Scientist: The target is a bacterial phage-related protein: MKRLPARFFRSANNVEPVKEWLKTLDREDCRIIGSDIKDVEFSFPIGLPLCRALSGYKDLWEIRSKITGGKIARVIFYISNGEMILLHGFIKKSQKTPKKEIDLAVKRQKEHQKYD

The starting nanobody, numbered sequentially along its chain, is: QVQLQESGGGLVQPGGSLRLSCAASGFTISSYSMRWYRQAPGEEREFVAFISQSFGTTNYADSVKGRFTISRDNGKNTLYLQMNSLKPEDTAVYFCVAWDGFYPLSWGQGTQVTVSS

This is the structural model for those sequences.
């Protein structure tokens, strides 16, 4: 059984940003990220290198996927009612997660919490 | 043509050990999340273990944690399941599977493990 079932965050405009972001990636990268999300569903809590908590942000976590071209894709999620809510996905070569990306995830987290 | 062949099953006494092998052809196992599942008669398939694609991260079902070890030999394109301290409850057909994104790519045909005195 899954330990932490994944759900795509859905905006008030009925858009699922992580799902749409995945569609913009080439097929191999999308498949890698999907497999890593699935692995976290069955294993959470699990640590680096696959998954980590985001320091300084309550209940925010990041799945890390080693995709083609030597890049790391990152999917930010939070836990709500025993589910992994996928908030934001992005690809950066830098070690740091840019504050802009985290701020977007936090905005979506707050939007999702309004419907709890 | 993606194929997975399990082997190494058999009859073993409680407390014994077995090593299952899963030989892959038509794809490279290090490029996929690889998993073991098992199915006892009259039951649904049960997750046993995975080894992730991105970093080779492993994890196990609680029922086998500490007794089973998943590993792979990329040079032989083969997945393994080392099963120690076997119990009658471990009796099942064991399947390896390659996972491609959110869906399974291919299943093996299974190998029977029977733990009985």
């Amino acid at each position: 059984m899954k330990r932490l079932p994944a759900r795509f965050f859905r905006s008030a405009n009925n858009v699922e940003p992580v799902k749409e972001w995945l569609k913009t990636l080439d097929r191999e990268d999308c498949r890698i990220i999907g497999s890593d999300i699935k692995d976290v569903e069955f294993s959470f809590p699990i640590g680096l290198p696959l998954c980590r908590a985001l320091s300084g942000y309550k209940d925010l976590w990041e799945i890390r996927s080693k995709i083609t071209g030597g890049k790391i894709a990152r999917v930010i999620f939070y836990i709500s009612n025993g589910e992994m809510i996928l908030l934001h996905g992005f690809i950066k070569k830098s070690q740091k997660t840019p504050k802009k990306e985290i701020d977007l995830a936090v905005k979506r987290q707050k939007e999702h919490q309004k419907y709890d | 043509q993606v194929q997975l062949q399990e082997s190494g099953g058999g009859l073993v006494q409680p407390g014994g050990s077995l090593r299952l092998s899963c030989a892959a052809s038509g794809f490279t196992i290090s490029s996929y999340s690889m998993r073991w599942y098992r199915q006892a008669p009259g039951e649904e398939r049960e997750f046993v273990a995975f080894i992730s694609q991105s970093f080779g991260t492993t994890n196990y079902a609680d029922s086998v944690k500490g007794r089973f070890t998943i590993s792979r030999d990329n040079g032989k394109n083969t997945l393994y399941l080392q099963m120690n301290s076997l119990k009658p409850e471990d009796t099942a057909v064991y399947f390896c599977v390659a996972w491609d994104g959110f869906y399974p790519l291919s299943w093996g045909q299974g190998t029977q493990v029977t733990v009985s005195s």

All structures here are computed rather than measured, as is every judgment of whether a mutation strengthens, weakens or maintains binding.

What does N59->V + D100->Q do to the nanobody?

Colleague: Predicted affinity falls. In the starting design, N59 in CDR2 rests against target S43, and D100 in CDR3 forms a salt bridge with target R31. Neutral glutamine cannot supply that charge pairing, which may matter, but the variant has no reliable pose and either mutation could be responsible.

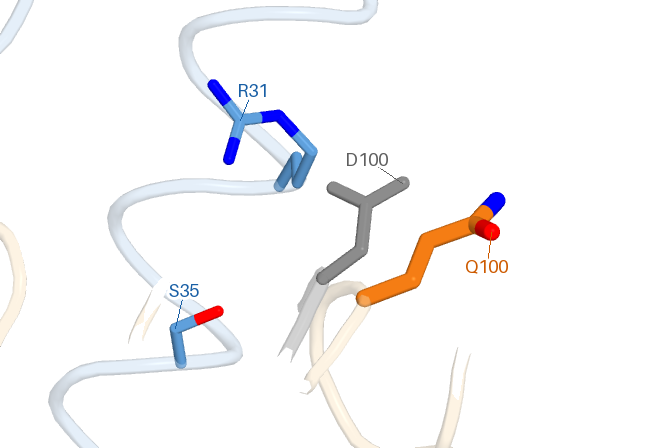
D100->Q beside target R31 and S35, with the old side chain gray, the new one orange and target residues blue. Only one of the repeated predictions is pictured each time, with dashes for its possible hydrogen bonds; the discussion ignores those that don't recur across predictions.

Scientist: And D100->W + F102->S, both in CDR3?

Colleague: This design comes out behind the start in the prediction. It removes the acid facing target R31 and the ring lying against target G34, I37 and K38. Both losses could hurt, though the model cannot place the new side chains with confidence.

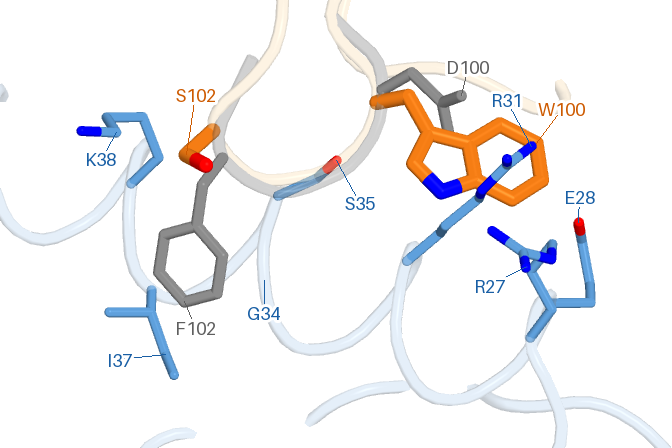
D100->W + F102->S laid onto the earlier pose, near target R31, G34, I37 and K38.

Scientist: What about F102->W alone?

Colleague: Predicted affinity is about the same. Tryptophan keeps target G34 and I37 and trades K38 for F8. Binder N59 gains a hydrogen bond to the backbone of target S43, while binder G101 loses its backbone-to-backbone bond with target S35. A larger ring seems to fit without adding much, so the start remains the running best.

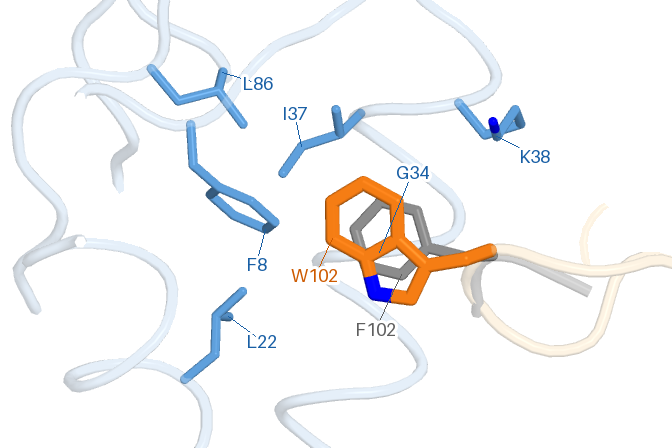
F102->W with target F8, G34, I37 and K38.

Scientist: How does R35->W + T57->V fare?

Colleague: Predicted affinity rises sharply, making this the running best. Binder R35, in CDR1, had a salt bridge with target D39 and leaned on F42. Tryptophan packs against target K38, D39 and F42 and hydrogen-bonds to D39. In CDR2, T57 touched target I46, whereas valine meets P49. Binder S54 also gains a backbone hydrogen bond to target D36, and G101 loses its backbone-to-backbone bond. Broader nonpolar contact plausibly outweighs the lost salt bridge, but the credit belongs to the pair.

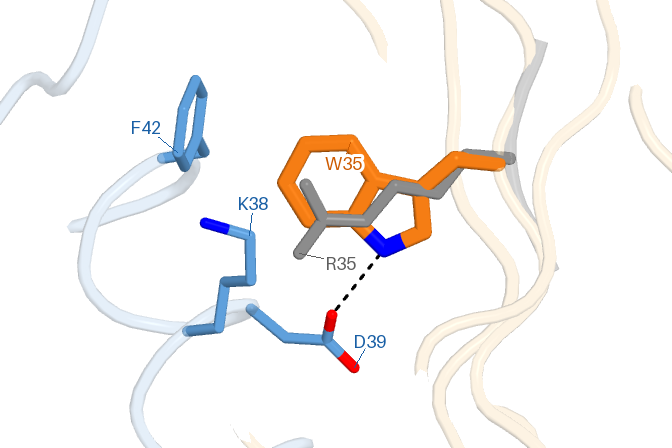
R35->W with target K38, D39 and F42.

Scientist: With those two carried forward, what happens with F50->I + S54->L in CDR2?

Colleague: Predicted affinity is much lower. Binder F50 covered target D39 and S43. S54 hydrogen-bonded to target D36 and the backbone of K66, while fitting against S65 and K66. Leucine has no hydroxyl for such bonds, and isoleucine has no flat ring. No dependable pose emerges to show which matters more.

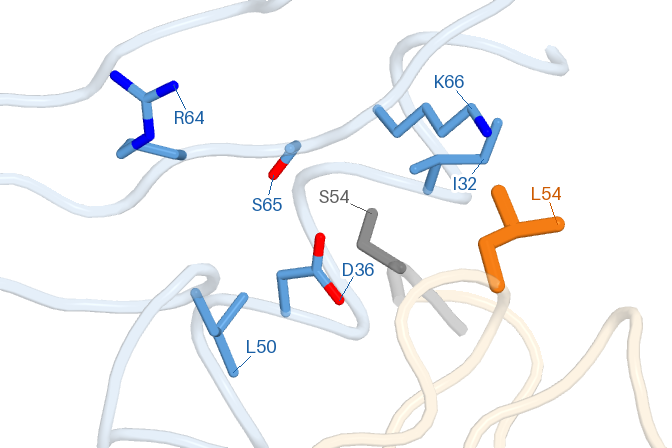
S54->L near target D36, S65 and K66.

Scientist: What does Y32->V do in CDR1?

Colleague: It causes a large decrease in predicted affinity. The tyrosine packed against target R31, which valine only grazes, and a new contact between binder V57 and target L50 does not compensate. An aromatic face suits arginine's flat, charged end, so the ring's shape and reach probably count.

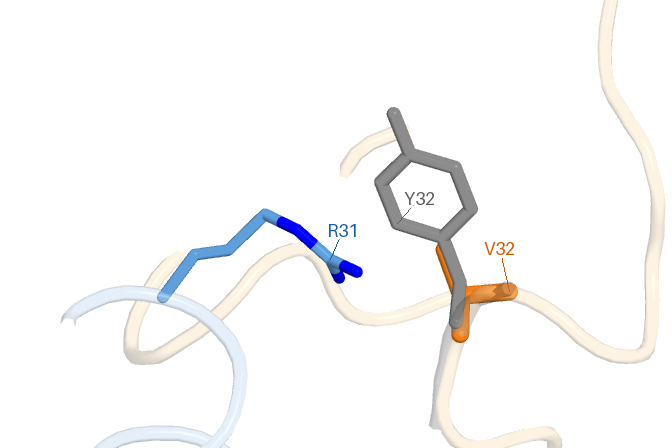
Y32->V beside target R31.

Scientist: And F50->Y?

Colleague: It comes out far behind in the prediction, with no trustworthy pose. The only addition is a hydroxyl on the ring that lay against target D39 and S43. I would infer that the site has little room for it, or cannot satisfy a buried polar group.

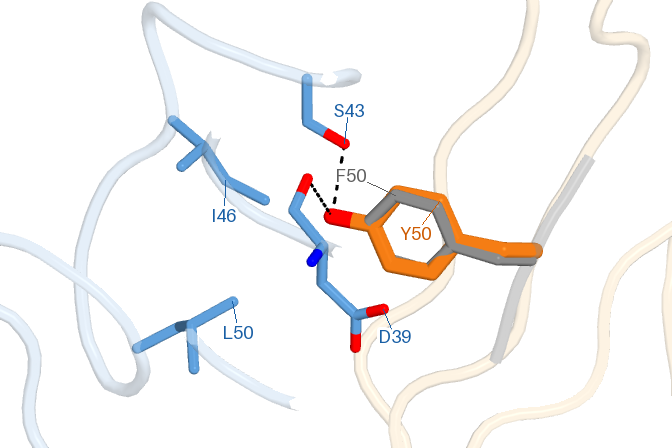
F50->Y near target D39, S43, I46 and L50.

Scientist: What about V57->E + W99->E?

Colleague: Predicted affinity falls steeply. Binder V57 sat against target P49. W99, in CDR3, packed on target K38 and hydrogen-bonded through its backbone to target S35. Two nonpolar side chains become acids, which are costly to bury. That is a possible explanation only, since the variant's placement is uncertain.

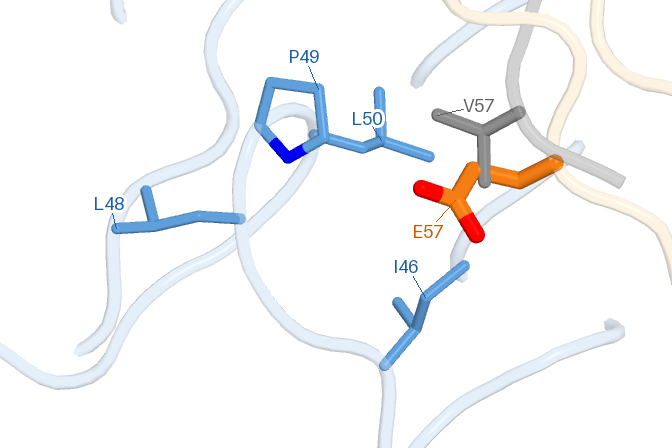
V57->E near target I46, P49 and L50.

Scientist: How does Q53->Y + F55->G do in CDR2?

Colleague: Much lower predicted affinity results, again without a reliable pose. Binder Q53 touched target I32, and F55 lay against target P49, R64, K66 and I72. Glycine gives up that whole side chain and loosens the loop, though the bulk of tyrosine at 53 could also contribute.

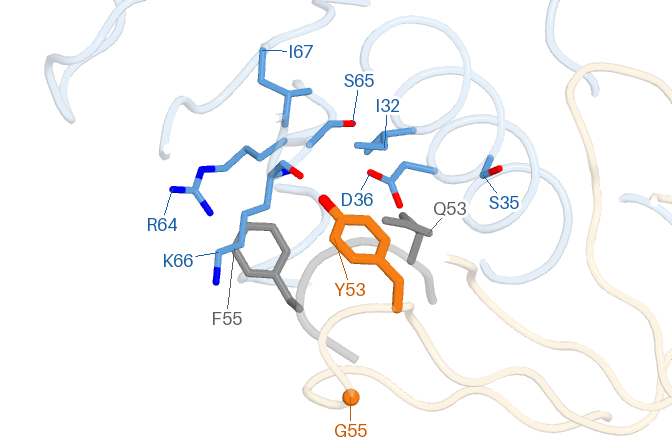
Q53->Y + F55->G laid onto the earlier pose, near target I32, R64 and K66.

Scientist: And Y32->G + V57->S?

Colleague: Predicted affinity decreases greatly. The binder loses the ring against target R31 and the nonpolar side chain against target P49, and the model no longer settles on a pose. This agrees with Y32->V, so it says little about serine at 57 by itself.

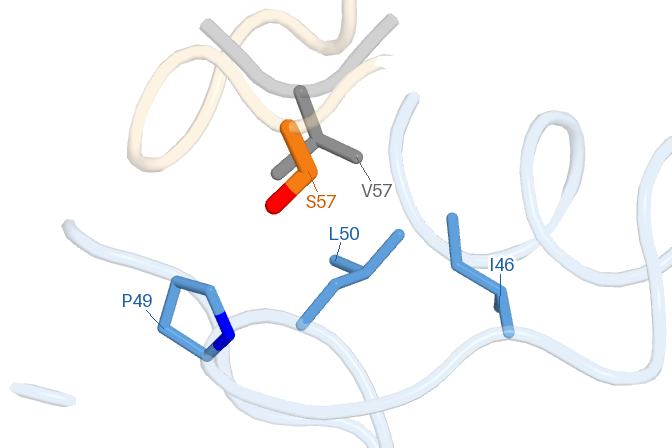
V57->S near target I46, P49 and L50.

Scientist: What comes of S33->E in CDR1?

Colleague: The prediction puts it far behind the running best. Binder S33 hydrogen-bonded to target D39. Glutamate would bring a longer, negative side chain toward that acid, so repulsion and crowding are likely, although there is no dependable structure to confirm either.

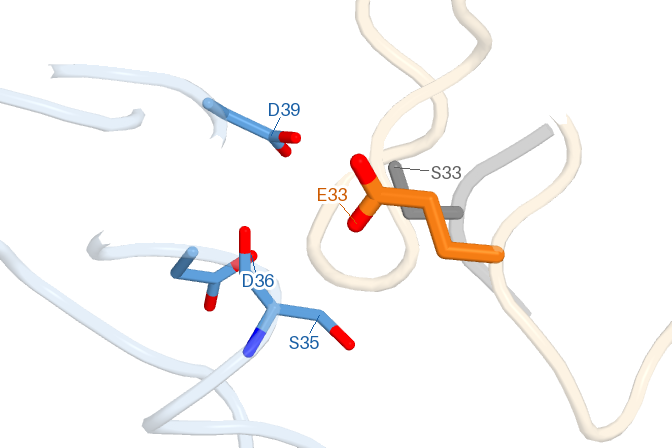
S33->E near target S35, D36 and D39.

Scientist: What about W99->R + D100->E?

Colleague: Predicted affinity is lower. Arginine still packs on target K38, but puts positive charge beside positive charge. Glutamate stays against target R31 while the salt bridge moves to R27, and binder S54 loses its backbone bond to target D36. Repulsion at 99 is a reasonable suspect, but it is not isolated here.

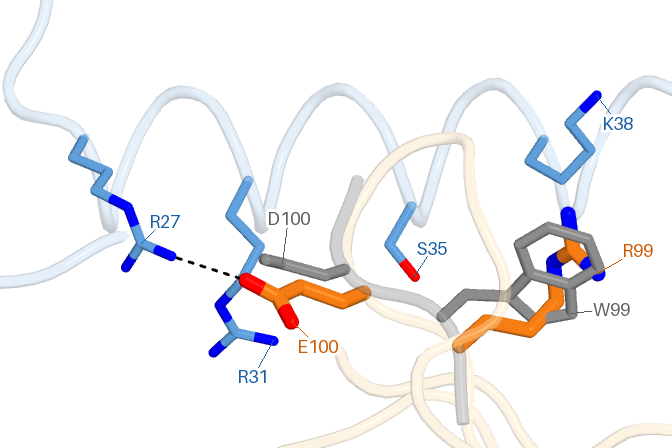
W99->R + D100->E with target R27, R31, S35 and K38.

Scientist: And W35->R + S54->T?

Colleague: There is a large fall in predicted affinity, and the pose becomes unreliable. Restoring arginine removes the tryptophan spanning target K38, D39 and F42. Threonine keeps a hydroxyl, but its extra methyl may crowd the site by target D36 and K66. The starting design had a defined pose with arginine, which casts some suspicion on threonine too.

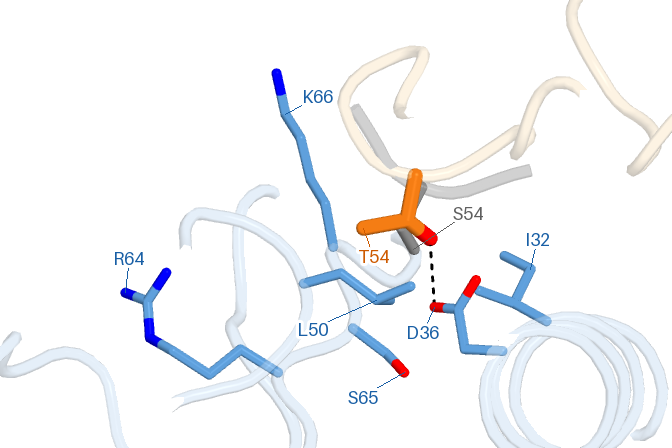
S54->T near target D36, S65 and K66.

Scientist: What does N59->Y do?

Colleague: Predicted affinity increases greatly, and this becomes the running best. Asparagine only packed on target S43. Tyrosine keeps that contact, extends to I46 and hydrogen-bonds to R3. This single mutation appears to work because the ring covers nonpolar surface while its hydroxyl reaches a polar partner.

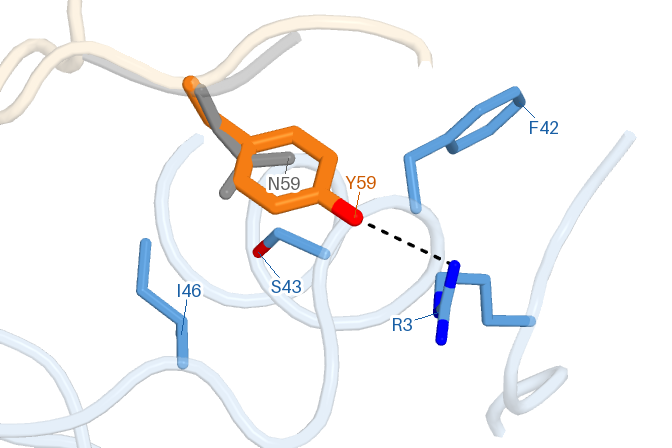
N59->Y with target R3, S43 and I46.

Scientist: With Y59 in place, how about F102->Y?

Colleague: Predicted affinity is essentially unchanged. Tyrosine keeps target G34, exchanges I37 for K38 and E41, and hydrogen-bonds to E41. Binder G101 gains a backbone bond to target S35, while framework F47 loses contact with target F42. The gains and losses seem to cancel, and F102 stays.

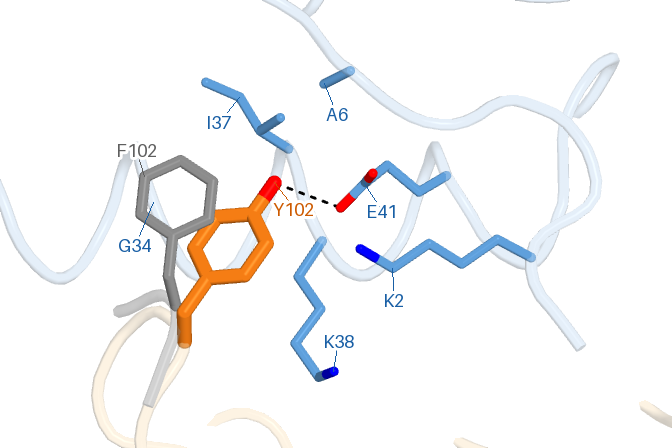
F102->Y with target G34, I37, K38 and E41.

Scientist: And F102->Y + Y103->Q?

Colleague: It comes out level with the running best in the prediction. Y102 makes the same contacts as before, and neither tyrosine nor glutamine at CDR3 position 103 touches the target consistently. That position seems to contribute little, and neither mutation is kept.

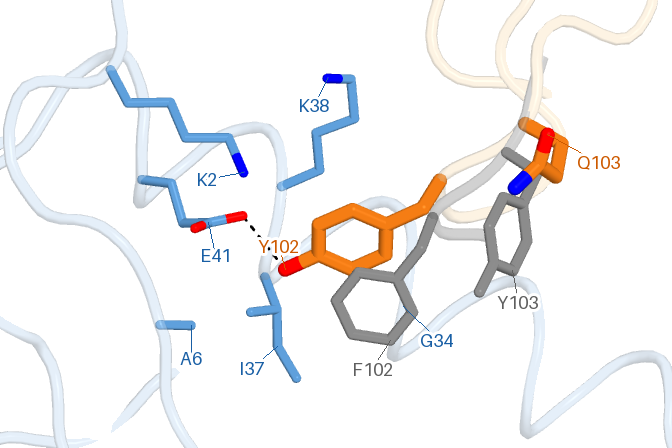
F102->Y + Y103->Q with target G34, K38 and E41.

Scientist: What happens with S31->D + Q53->V?

Colleague: Predicted affinity is higher, giving a new running best. Binder S31, in CDR1, only brushed target R31. D31 hydrogen-bonds to it through the backbone, despite sitting near the like charge of target E28. Valine keeps the contact with target I32 and is a natural nonpolar partner for it. Binder W99 and G101 also gain backbone bonds to target S35. The loops may sit better overall, but I cannot separate the two mutations.

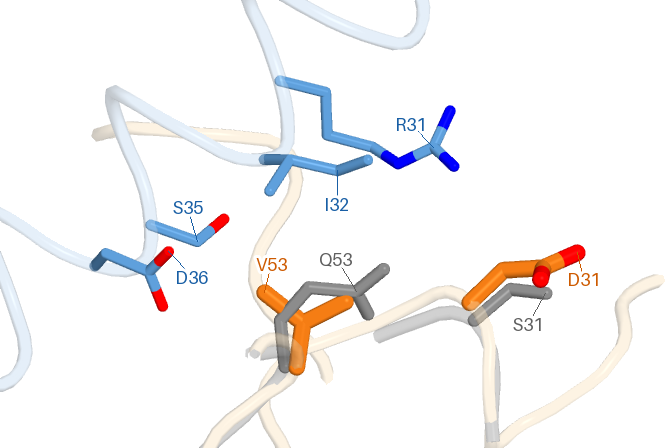
S31->D + Q53->V with target R31, I32 and S35.

Scientist: On that background, what about S33->M?

Colleague: Predicted affinity falls a long way. Methionine packs against target S35, K38 and D39 but gives up serine's hydrogen bond to D39. Although binder V57 gains target I46, binder W35 loses its packing on D39, W99 its bond to target S35, and F102 its contact with target F8. Together with S33->E, this suggests that long side chains disrupt a snug polar site.

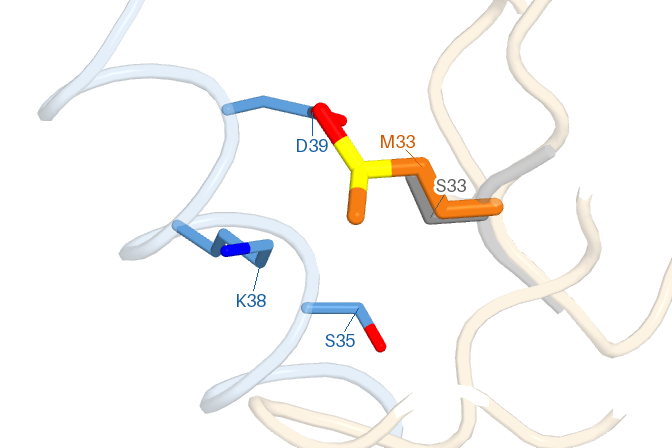
S33->M with target S35, K38 and D39.

Scientist: And F50->D + S52->N in CDR2?

Colleague: This design finishes far behind in the prediction. Asparagine hydrogen-bonds to target D36 and D39, which S52 scarcely reached, but aspartate replaces the ring with a negative charge near D39. Binder Y59 gains target L50 yet loses its bond to R3, S54 loses its backbone bond to D36, and F55 leaves target I72. Repulsion and lost packing probably outweigh the new bonds.

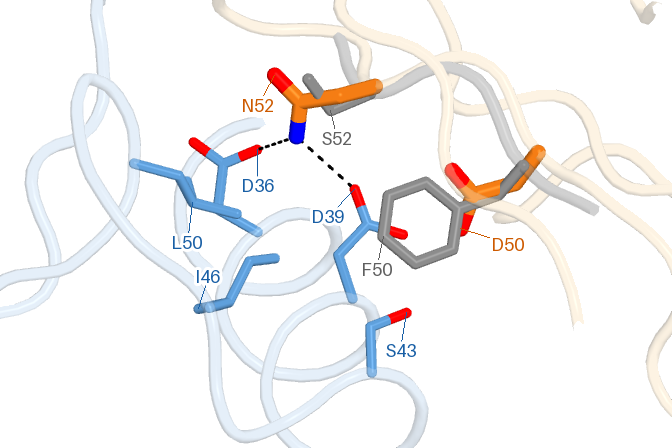
F50->D + S52->N with target D36, D39 and S43.

Scientist: Which design is best overall?

Colleague: The one carrying S31->D + R35->W + Q53->V + T57->V + N59->Y. Its predicted affinity is much higher than the start's, and its interface is modelled with confidence: QVQLQESGGGLVQPGGSLRLSCAASGFTISDYSMWWYRQAPGEEREFVAFISVSFGVTYYADSVKGRFTISRDNGKNTLYLQMNSLKPEDTAVYFCVAWDGFYPLSWGQGTQVTVSS

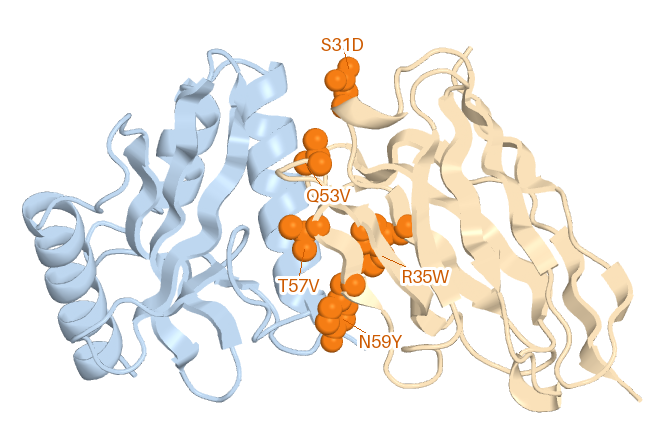
The final complex, with the target pale blue, the binder pale orange and side chains that differ from the start as orange spheres.

Scientist: So what does this target want from a binder?

Colleague: The predictions favor aromatic side chains along the target's helical stretch from R31 to S43: binder Y32 against R31, W35 across K38, D39 and F42, and F50 over D39 and S43. Y59 extends the coverage to target I46 and R3, the clearest gain from a single mutation. Small hydroxyl-bearing side chains suit the acids, with binder S33 at target D39 and S54 at D36.

With less certainty, because they changed in pairs, the predictions support keeping F55, W99 and an acid at 100 near target R27 and R31, along with valines at 53 and 57 and aspartate at 31. Position 102 accepts phenylalanine, tyrosine or tryptophan.

They disfavor shrinking Y32, lengthening S33, replacing F50 even with tyrosine, and placing acids beside target D39. Positive charge beside target K38 is also suspect, and an extra hydrogen bond offers little if it costs the packing around it.